Notebook on a Minibinder for a Bacterial Rhodanese Domain

The target is a rhodanese domain-containing protein from Bacteria, and the binder is a 70-residue helical miniprotein. The chemical problem is a mixed surface. Small hydrophobic side chains sit beside charged groups of both signs, so a binder must bury greasy contacts while giving each nearby charge a suitable partner. The structures and outcomes described here are all computed, not measured: they are plausible predictions from a structural model, and no experiment has confirmed them.

Target sequence: MVARKTIDELLAQARAGLVRVGPHEARDAIRGGALLIDIRSESQRAADGIVPDAIWFARNVLEWRCDPSCEARDDRVGGLERRLIVMCDAGYQSSLGAATLQQLGFASATDLVGGFQAWRAAGLQVAALVETSETR

Starting binder sequence: QSVKEQLLELARKKGLDVDAVEKIINKVQSNPKLNSKEKLDEIMERLIMFMRRNGVSDFAELVSIILSNQ

Folding the sequences together gives this model.
Amino acid sequence: MVARKTIDELLAQARAGLVRVGPHEARDAIRGGALLIDIRSESQRAADGIVPDAIWFARNVLEWRCDPSCEARDDRVGGLERRLIVMCDAGYQSSLGAATLQQLGFASATDLVGGFQAWRAAGLQVAALVETSETR
Amino acid sequence: QSVKEQLLELARKKGLDVDAVEKIINKVQSNPKLNSKEKLDEIMERLIMFMRRNGVSDFAELVSIILSNQ
């Protein structure tokens, strides 16, 4: 149907192809070699902190930082077989991003249920942003 | 105690609009396209957003309830 869809319908469509992970599942997956990608804004990271083991690609550049065909691709992403876990603030934007990464060929791409907020609320490790990146 | 009852009790404790919280839970629970885990996941995400809009920024109890029921 070419007609209008609601954001809830778009999220449901994106999520139909995802095997979404909660905070503890994500932590275990990262320990097993999955890559956690923080797509939150600079201001969200400054205000609330970061996950130390995550890499950061803001939502607006995510696809270009991951796509193997792009000059802007970040080598830390690895091959198409790698499990990428997208993390936004509360688990909404990340579902759209993860579905797009699957279209780019990352067949195991998914996102974190509840985003950074659920990760922190589960008691998992967080750190302050500013001191690690700018003092080097 | 059901997950719904635990969440409504949390809503009362936090001074939230309990009827609004119940509507959120019921809407997700009535979705036949979601399995039980997906329902809990979506309830958690929707309640995080609801609580933030209503001035609550501590989600530890919410997440604890959800994770305990998975």

On the target, the hydrophobic part of the site is formed by V113, A118, A121 and A122, with the ring of Y92 and the polar Q117 close by. Around it lie the basic residues R15 and R20 and the acidic residues D8, E25 and D89, with H24 at another edge. The binder covers this surface mostly with its third helix. There M44 rests against the target's V113 and A118, M49 against A90 and Y92, and E45 forms salt bridges with R15 and R20. R46 pairs with D8, and R52 with D89. F59, in the loop that follows, covers Q117, while V63 on the fourth helix meets the three alanines.

The first variant was K37Y, on the binder's third helix. It was less likely to bind than the parent sequence, by the model, and K37 was kept. The lysine had only light contact with the target's R20 and E25, and the tyrosine kept only a light touch on E25. Tyrosine has no positive charge to offer that glutamate, which may be part of the reason, though so slight a contact leaves the result largely unexplained.

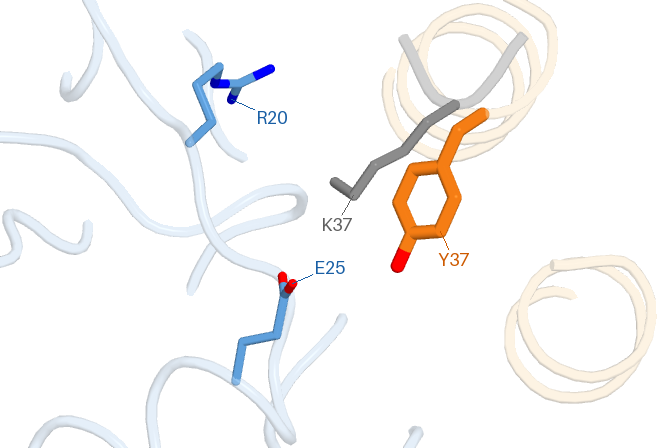
The K37Y mutation in close-up, with the old side chain in gray, the new one in orange and the target's R20 and E25 in blue. These views use one predicted model apiece and draw its polar contacts as dashes; the description keeps to bonds found in a majority of the models.

Next came F59L, in the loop between the third and fourth helices. Predicted binding was about level with the parent sequence, so F59 stayed. The phenylalanine had lain against the target's Q117; the smaller leucine made only passing contact with Q117 and A121. Elsewhere, the binder's I48 came to rest on G114 and R52 on Q117. These new contacts may have made up for the lost ring.

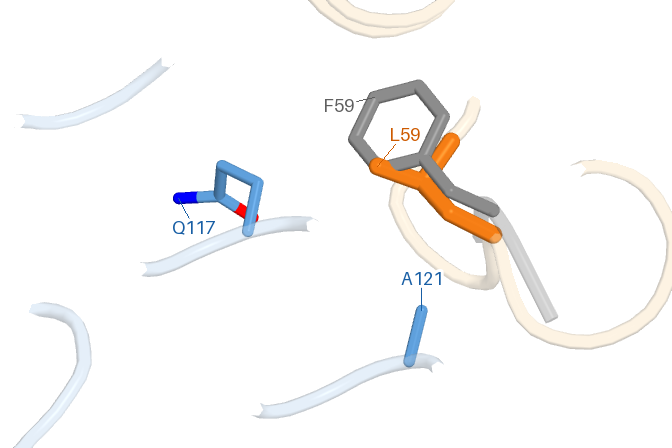
The F59L mutation in close-up, with the target's Q117 and A121.

The variant A60T changed the first part of the binder's fourth helix. It was predicted to boost binding, by a plain margin, and T60 was carried forward into the parent sequence. Both the alanine and the threonine made only slight contact with the target's A121. Threonine adds a methyl and a hydroxyl group, but no new partner appeared for either, so the contacts do not explain the gain.

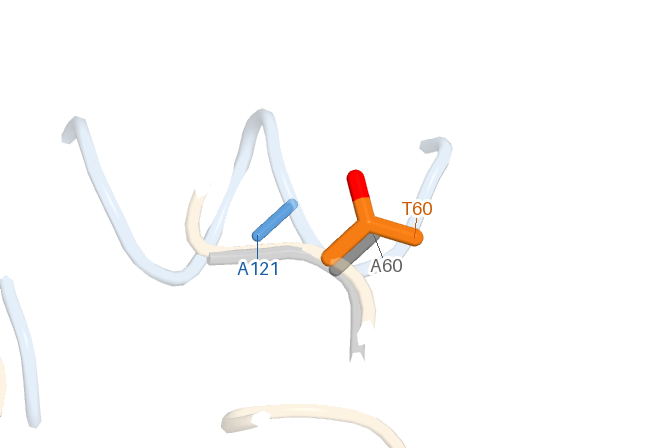
The A60T mutation in close-up, with the target's A121.

L67E was made further along the same helix. The model saw no real difference in binding, and L67 remained in the parent sequence. The leucine had brushed the target's H24 and A122, whereas the glutamate formed a hydrogen bond to H24. A polar contact had replaced a weak hydrophobic one, and the two may be worth about the same here.

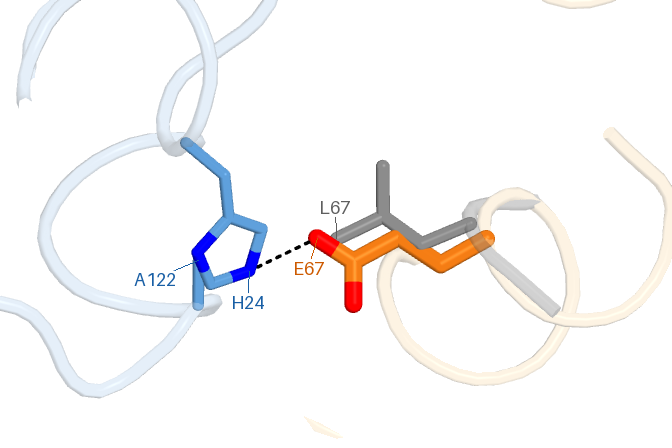
The L67E mutation in close-up, with the target's H24 and A122.

With D41G, a side chain on the third helix was removed altogether. Predicted binding hardly moved, and D41 was retained. The aspartate had lain against the target's V113, which the glycine only grazed. At the same time the neighboring E42 of the binder gained a salt bridge with the target's R15, and that may have balanced the lost packing.

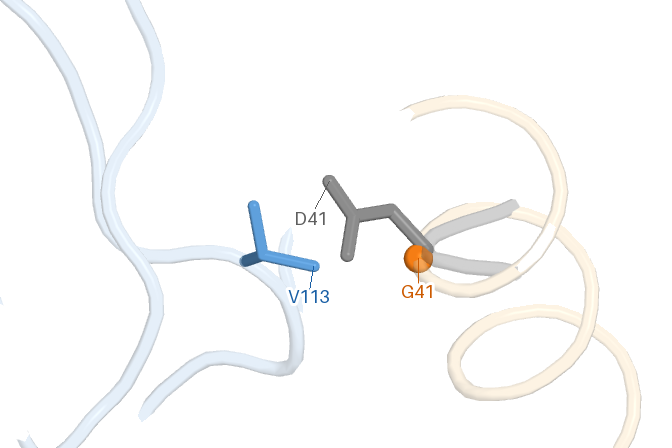
The D41G mutation in close-up, with the target's V113.

The variant R46L replaced a charged side chain on the third helix with a hydrophobic one. It came out on a par with the parent sequence in predicted binding, and R46 was kept. The arginine's salt bridge with the target's D8 was gone, and so was a second one to D8 from the binder's K27. What remained was the hydrogen bond from the backbone of residue 46 to Y92, which does not depend on the side chain's charge. The pairing with D8, at the margin of the site, probably contributes little.

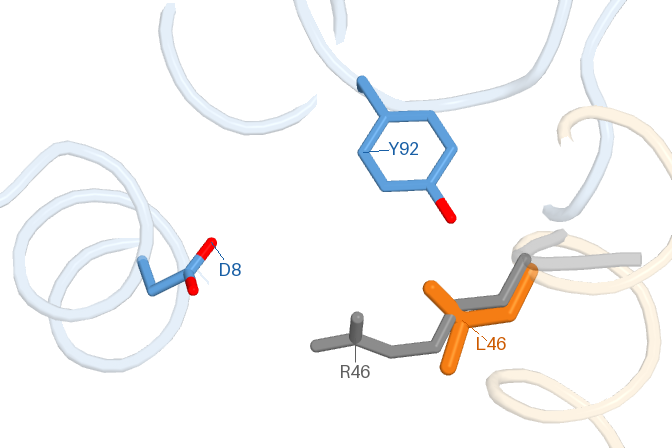
The R46L mutation in close-up, with the target's D8 and Y92.

Four mutations were then made together: D41N/E42F/I48L/L67K. The combination was predicted to diminish binding severely, and none of it was carried forward. The binder shifted to a different pose on the target. N41 had no steady contact, F42 lightly touched the target's own E42, L48 lay against R65, and K67 only grazed E71. The binder's M44 no longer met A118, and E45 lost both its packing on V113 and its backbone hydrogen bond to Y92. Placing a phenylalanine where E42 had been near the basic R15 may have hurt, but the four changes cannot be separated.

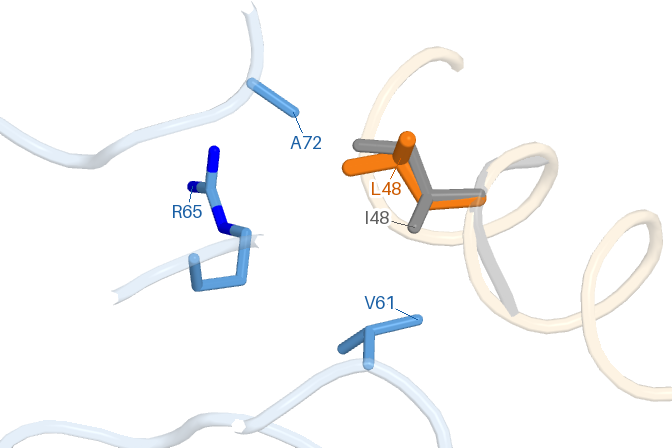
The I48L mutation in close-up, with the old binder laid onto the new pose and the target's V61, R65 and A72.

Another joint variant was S30A/E38Q/F59Y/L67E. It was more likely to bind than the parent sequence, by the model and by a plain margin, so all four mutations were carried forward. Residues 30 and 38 had no steady contact with the target before or after. Y59 covered Q117 much as the phenylalanine had, and E67 again formed a hydrogen bond to H24, while the binder's K27 lost its salt bridge with D8. L67E had been neutral by itself in the earlier parent sequence, so the gain may come from another of the mutations or from the combination. The contacts do not settle which.

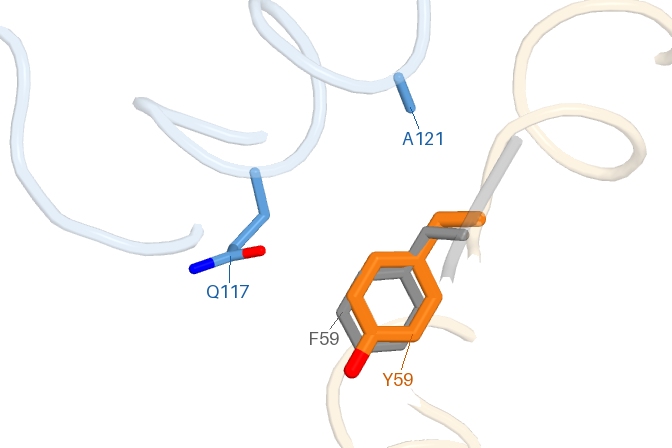
The F59Y mutation in close-up, with the target's Q117 and A121.

R52S shortened a side chain near the end of the third helix. Binding was predicted to be essentially unchanged, and R52 stayed in place. The arginine had made a salt bridge with the target's D89; the serine, small and uncharged, made no steady contact. This salt bridge therefore appears to add little to the predicted binding, perhaps because its charges are also well served by water.

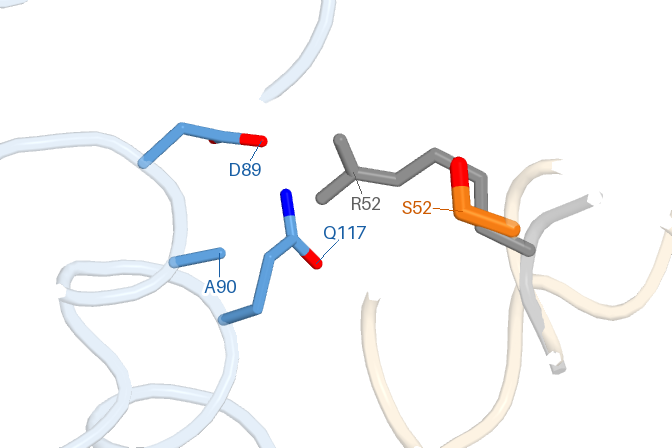
The R52S mutation in close-up, with the target's D89, A90 and Q117.

R52Q/Y59F/T60S/E67L altered four contact positions at once. The outcome was again close to that of the parent sequence, which was left as it was. Q52 exchanged the salt bridge with D89 for a hydrogen bond, F59 still covered Q117, and S60 touched A121 as lightly as the threonine had. L67 gave up the hydrogen bond to H24 and returned to slight contact with H24 and A122. Each replacement kept some contact with the target, which may be why the total held steady, although opposing effects could be hidden within the group.

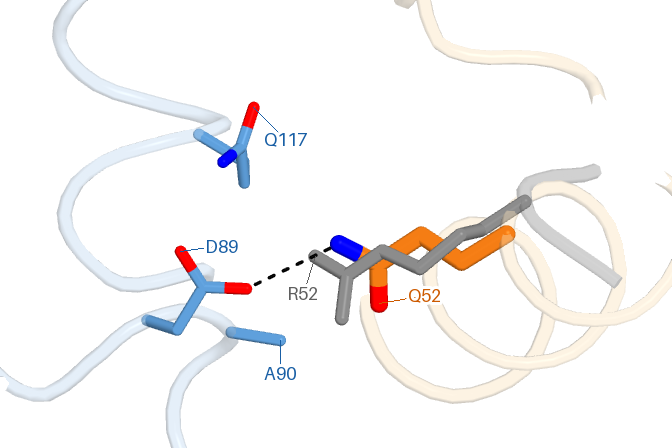
The R52Q mutation in close-up, with the target's D89, A90 and Q117.

The variant Y59R put a positive charge into the loop. The model predicted a large loss of binding, and Y59 was retained. The tyrosine had lain against Q117. The arginine did form a hydrogen bond to that residue, but it also sat close to the target's R120, which carries the same charge. Two contacts appeared elsewhere, from the binder's K37 to the backbone of R20 and from I48 to A118, without rescuing the variant. Repulsion between the two arginines is the likeliest reason.

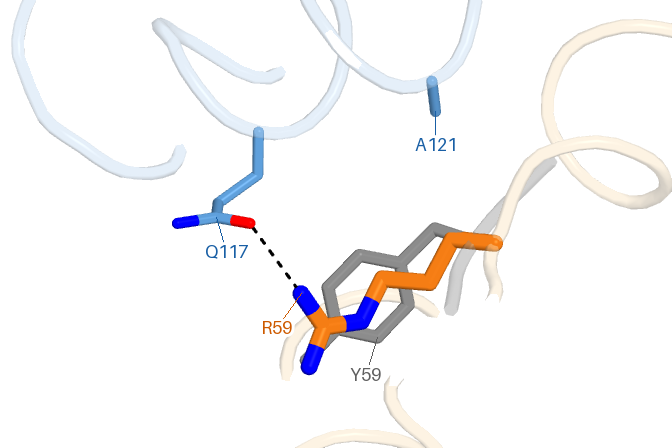
The Y59R mutation in close-up, with the target's Q117 and A121.

N26D/R52Q/S57T/Y59F spread its changes over the second helix, the third helix and the loop. Predicted binding was roughly equal to that of the parent sequence, and nothing was carried forward. Residue 26 had no steady contact with the target in either form. Q52 held D89 by a hydrogen bond instead of a salt bridge, T57 touched Q117 as well as R120, and F59 kept its place on Q117. The binder's K27 also regained its salt bridge with D8. The changes at the interface were mild, in keeping with the small overall effect.

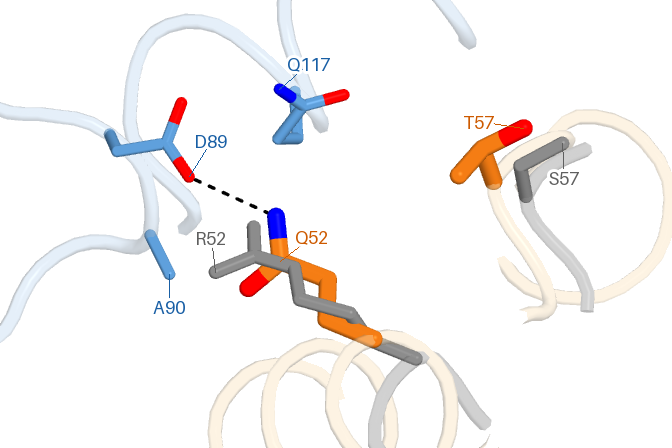
The R52Q and S57T mutations in close-up, with the target's D89, A90 and Q117.

K37I returned to the third-helix position first changed to tyrosine. This time the model put the variant level with the parent sequence, which still kept K37. The lysine's light contacts with R20 and E25 disappeared, and the isoleucine made no steady contact of its own. K27 of the binder again paired with D8. Since isoleucine lacks the lysine's charge just as tyrosine does, lost charge alone cannot account for the poorer result with tyrosine; its larger ring may also have been a burden.

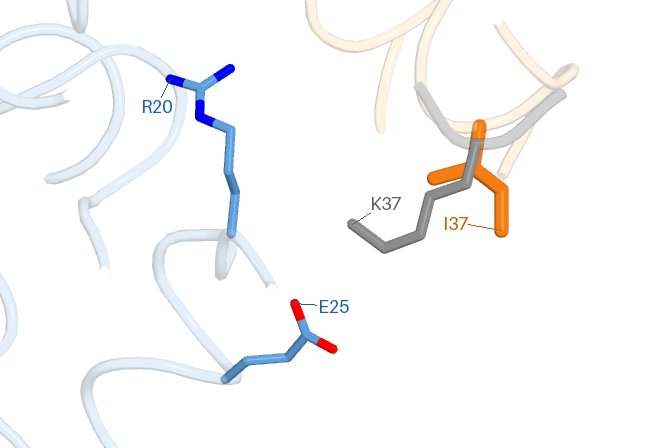
The K37I mutation in close-up, with the target's R20 and E25.

R46K exchanged one basic side chain for another. It was predicted to boost binding, again by a plain margin, and K46 was carried forward. The salt bridge with D8 was lost, but the backbone hydrogen bond to Y92 remained. Elsewhere on the binder, K37 now made a hydrogen bond to the backbone of R20 and a salt bridge with E25, while E42 paired with R15. These added polar contacts, rather than any made by the K46 side chain itself, may account for the gain.

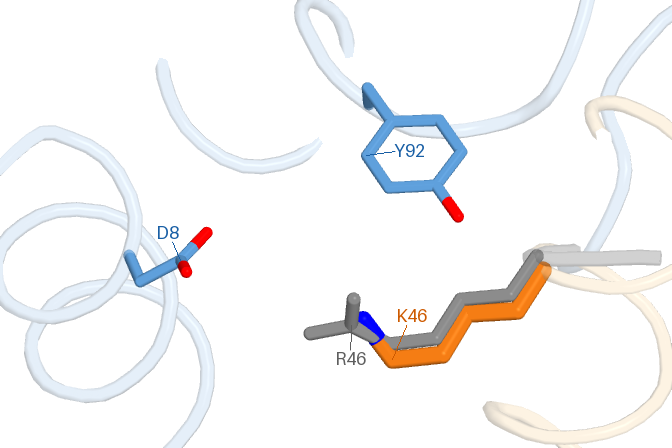
The R46K mutation in close-up, with the target's D8 and Y92.

The variant E45D kept the acid but shortened it. Binding was predicted to be much the same, and E45 stayed. D45 preserved the salt bridges with R15 and R20 and the hydrogen bonds to Y92 and G114, but no longer packed on V113 or G114. In partial exchange, the binder's I48 reached G114 and A118, and E67 lay against P23. Keeping the negative charge between two arginines is probably what mattered most.

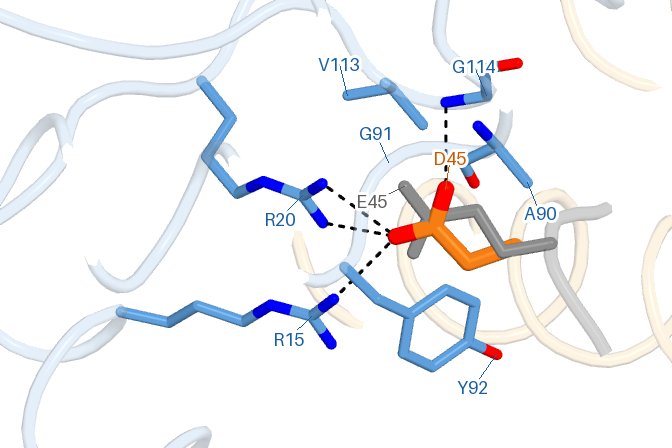
The E45D mutation in close-up, with the target's R15, R20, A90, G91, Y92, V113 and G114.

E45F/K46D/R52Q/E67F changed three positions on the third helix and one on the fourth. The model predicted a large loss of binding, and the parent sequence was kept. It could not place this binder on the target with any confidence, so no contact can be read for the new side chains. E45F removed the acid that had paired with R15 and R20, a likely contributor, but the four mutations were not separated.

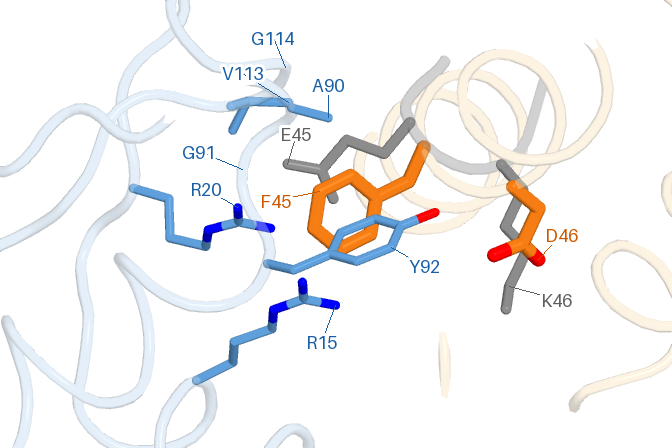
The E45F and K46D mutations in close-up, with the target's R15, R20, A90, G91, Y92, V113 and G114.

The best design overall was thus the parent sequence that followed R46K. It differs from the starting binder by S30A, E38Q, R46K, F59Y, A60T and L67E, and is predicted to bind far better.

Final binder sequence: QSVKEQLLELARKKGLDVDAVEKIINKVQANPKLNSKQKLDEIMEKLIMFMRRNGVSDYTELVSIIESNQ

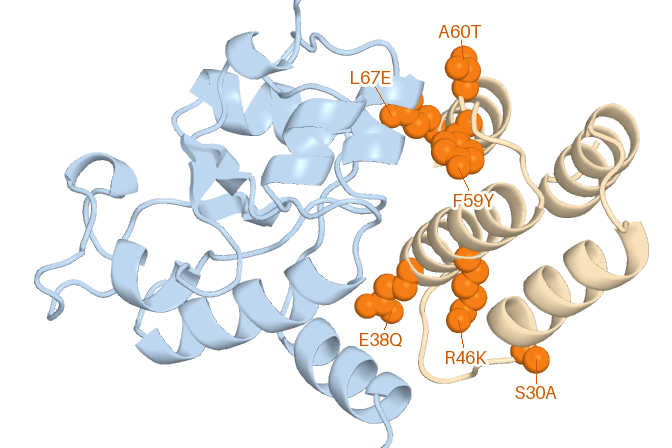
The whole final complex, with the target in pale blue, the binder in pale orange and the side chains that differ from the starting design as orange spheres.

What this target wants, as far as the predictions go, is a third helix with an acid at its center. Position 45 favors a glutamate or aspartate facing R15 and R20; the one variant with phenylalanine there fared badly, though in company with other mutations. Around it, the final model relies on M44, M49 and V63 to cover V113, Y92 and the alanines, a role suited to hydrophobic side chains, although none of the three was itself varied. At position 59, the predictions favor an uncharged side chain over Q117: phenylalanine, tyrosine and leucine were all tolerated, while arginine, near R120, was strongly disfavored.

Position 46 favors lysine, although its side chain has no direct contact to explain why. Threonine at position 60 was favored for equally unclear reasons. The edges are more forgiving. Losing the salt bridge to D89 or D8 cost little, and position 67 accepted either leucine or glutamate. Position 37 is best left as lysine, since isoleucine brought no gain and tyrosine was worse. The main things to avoid are a positive charge near R120 and, more tentatively, the loss of the acid facing R15 and R20.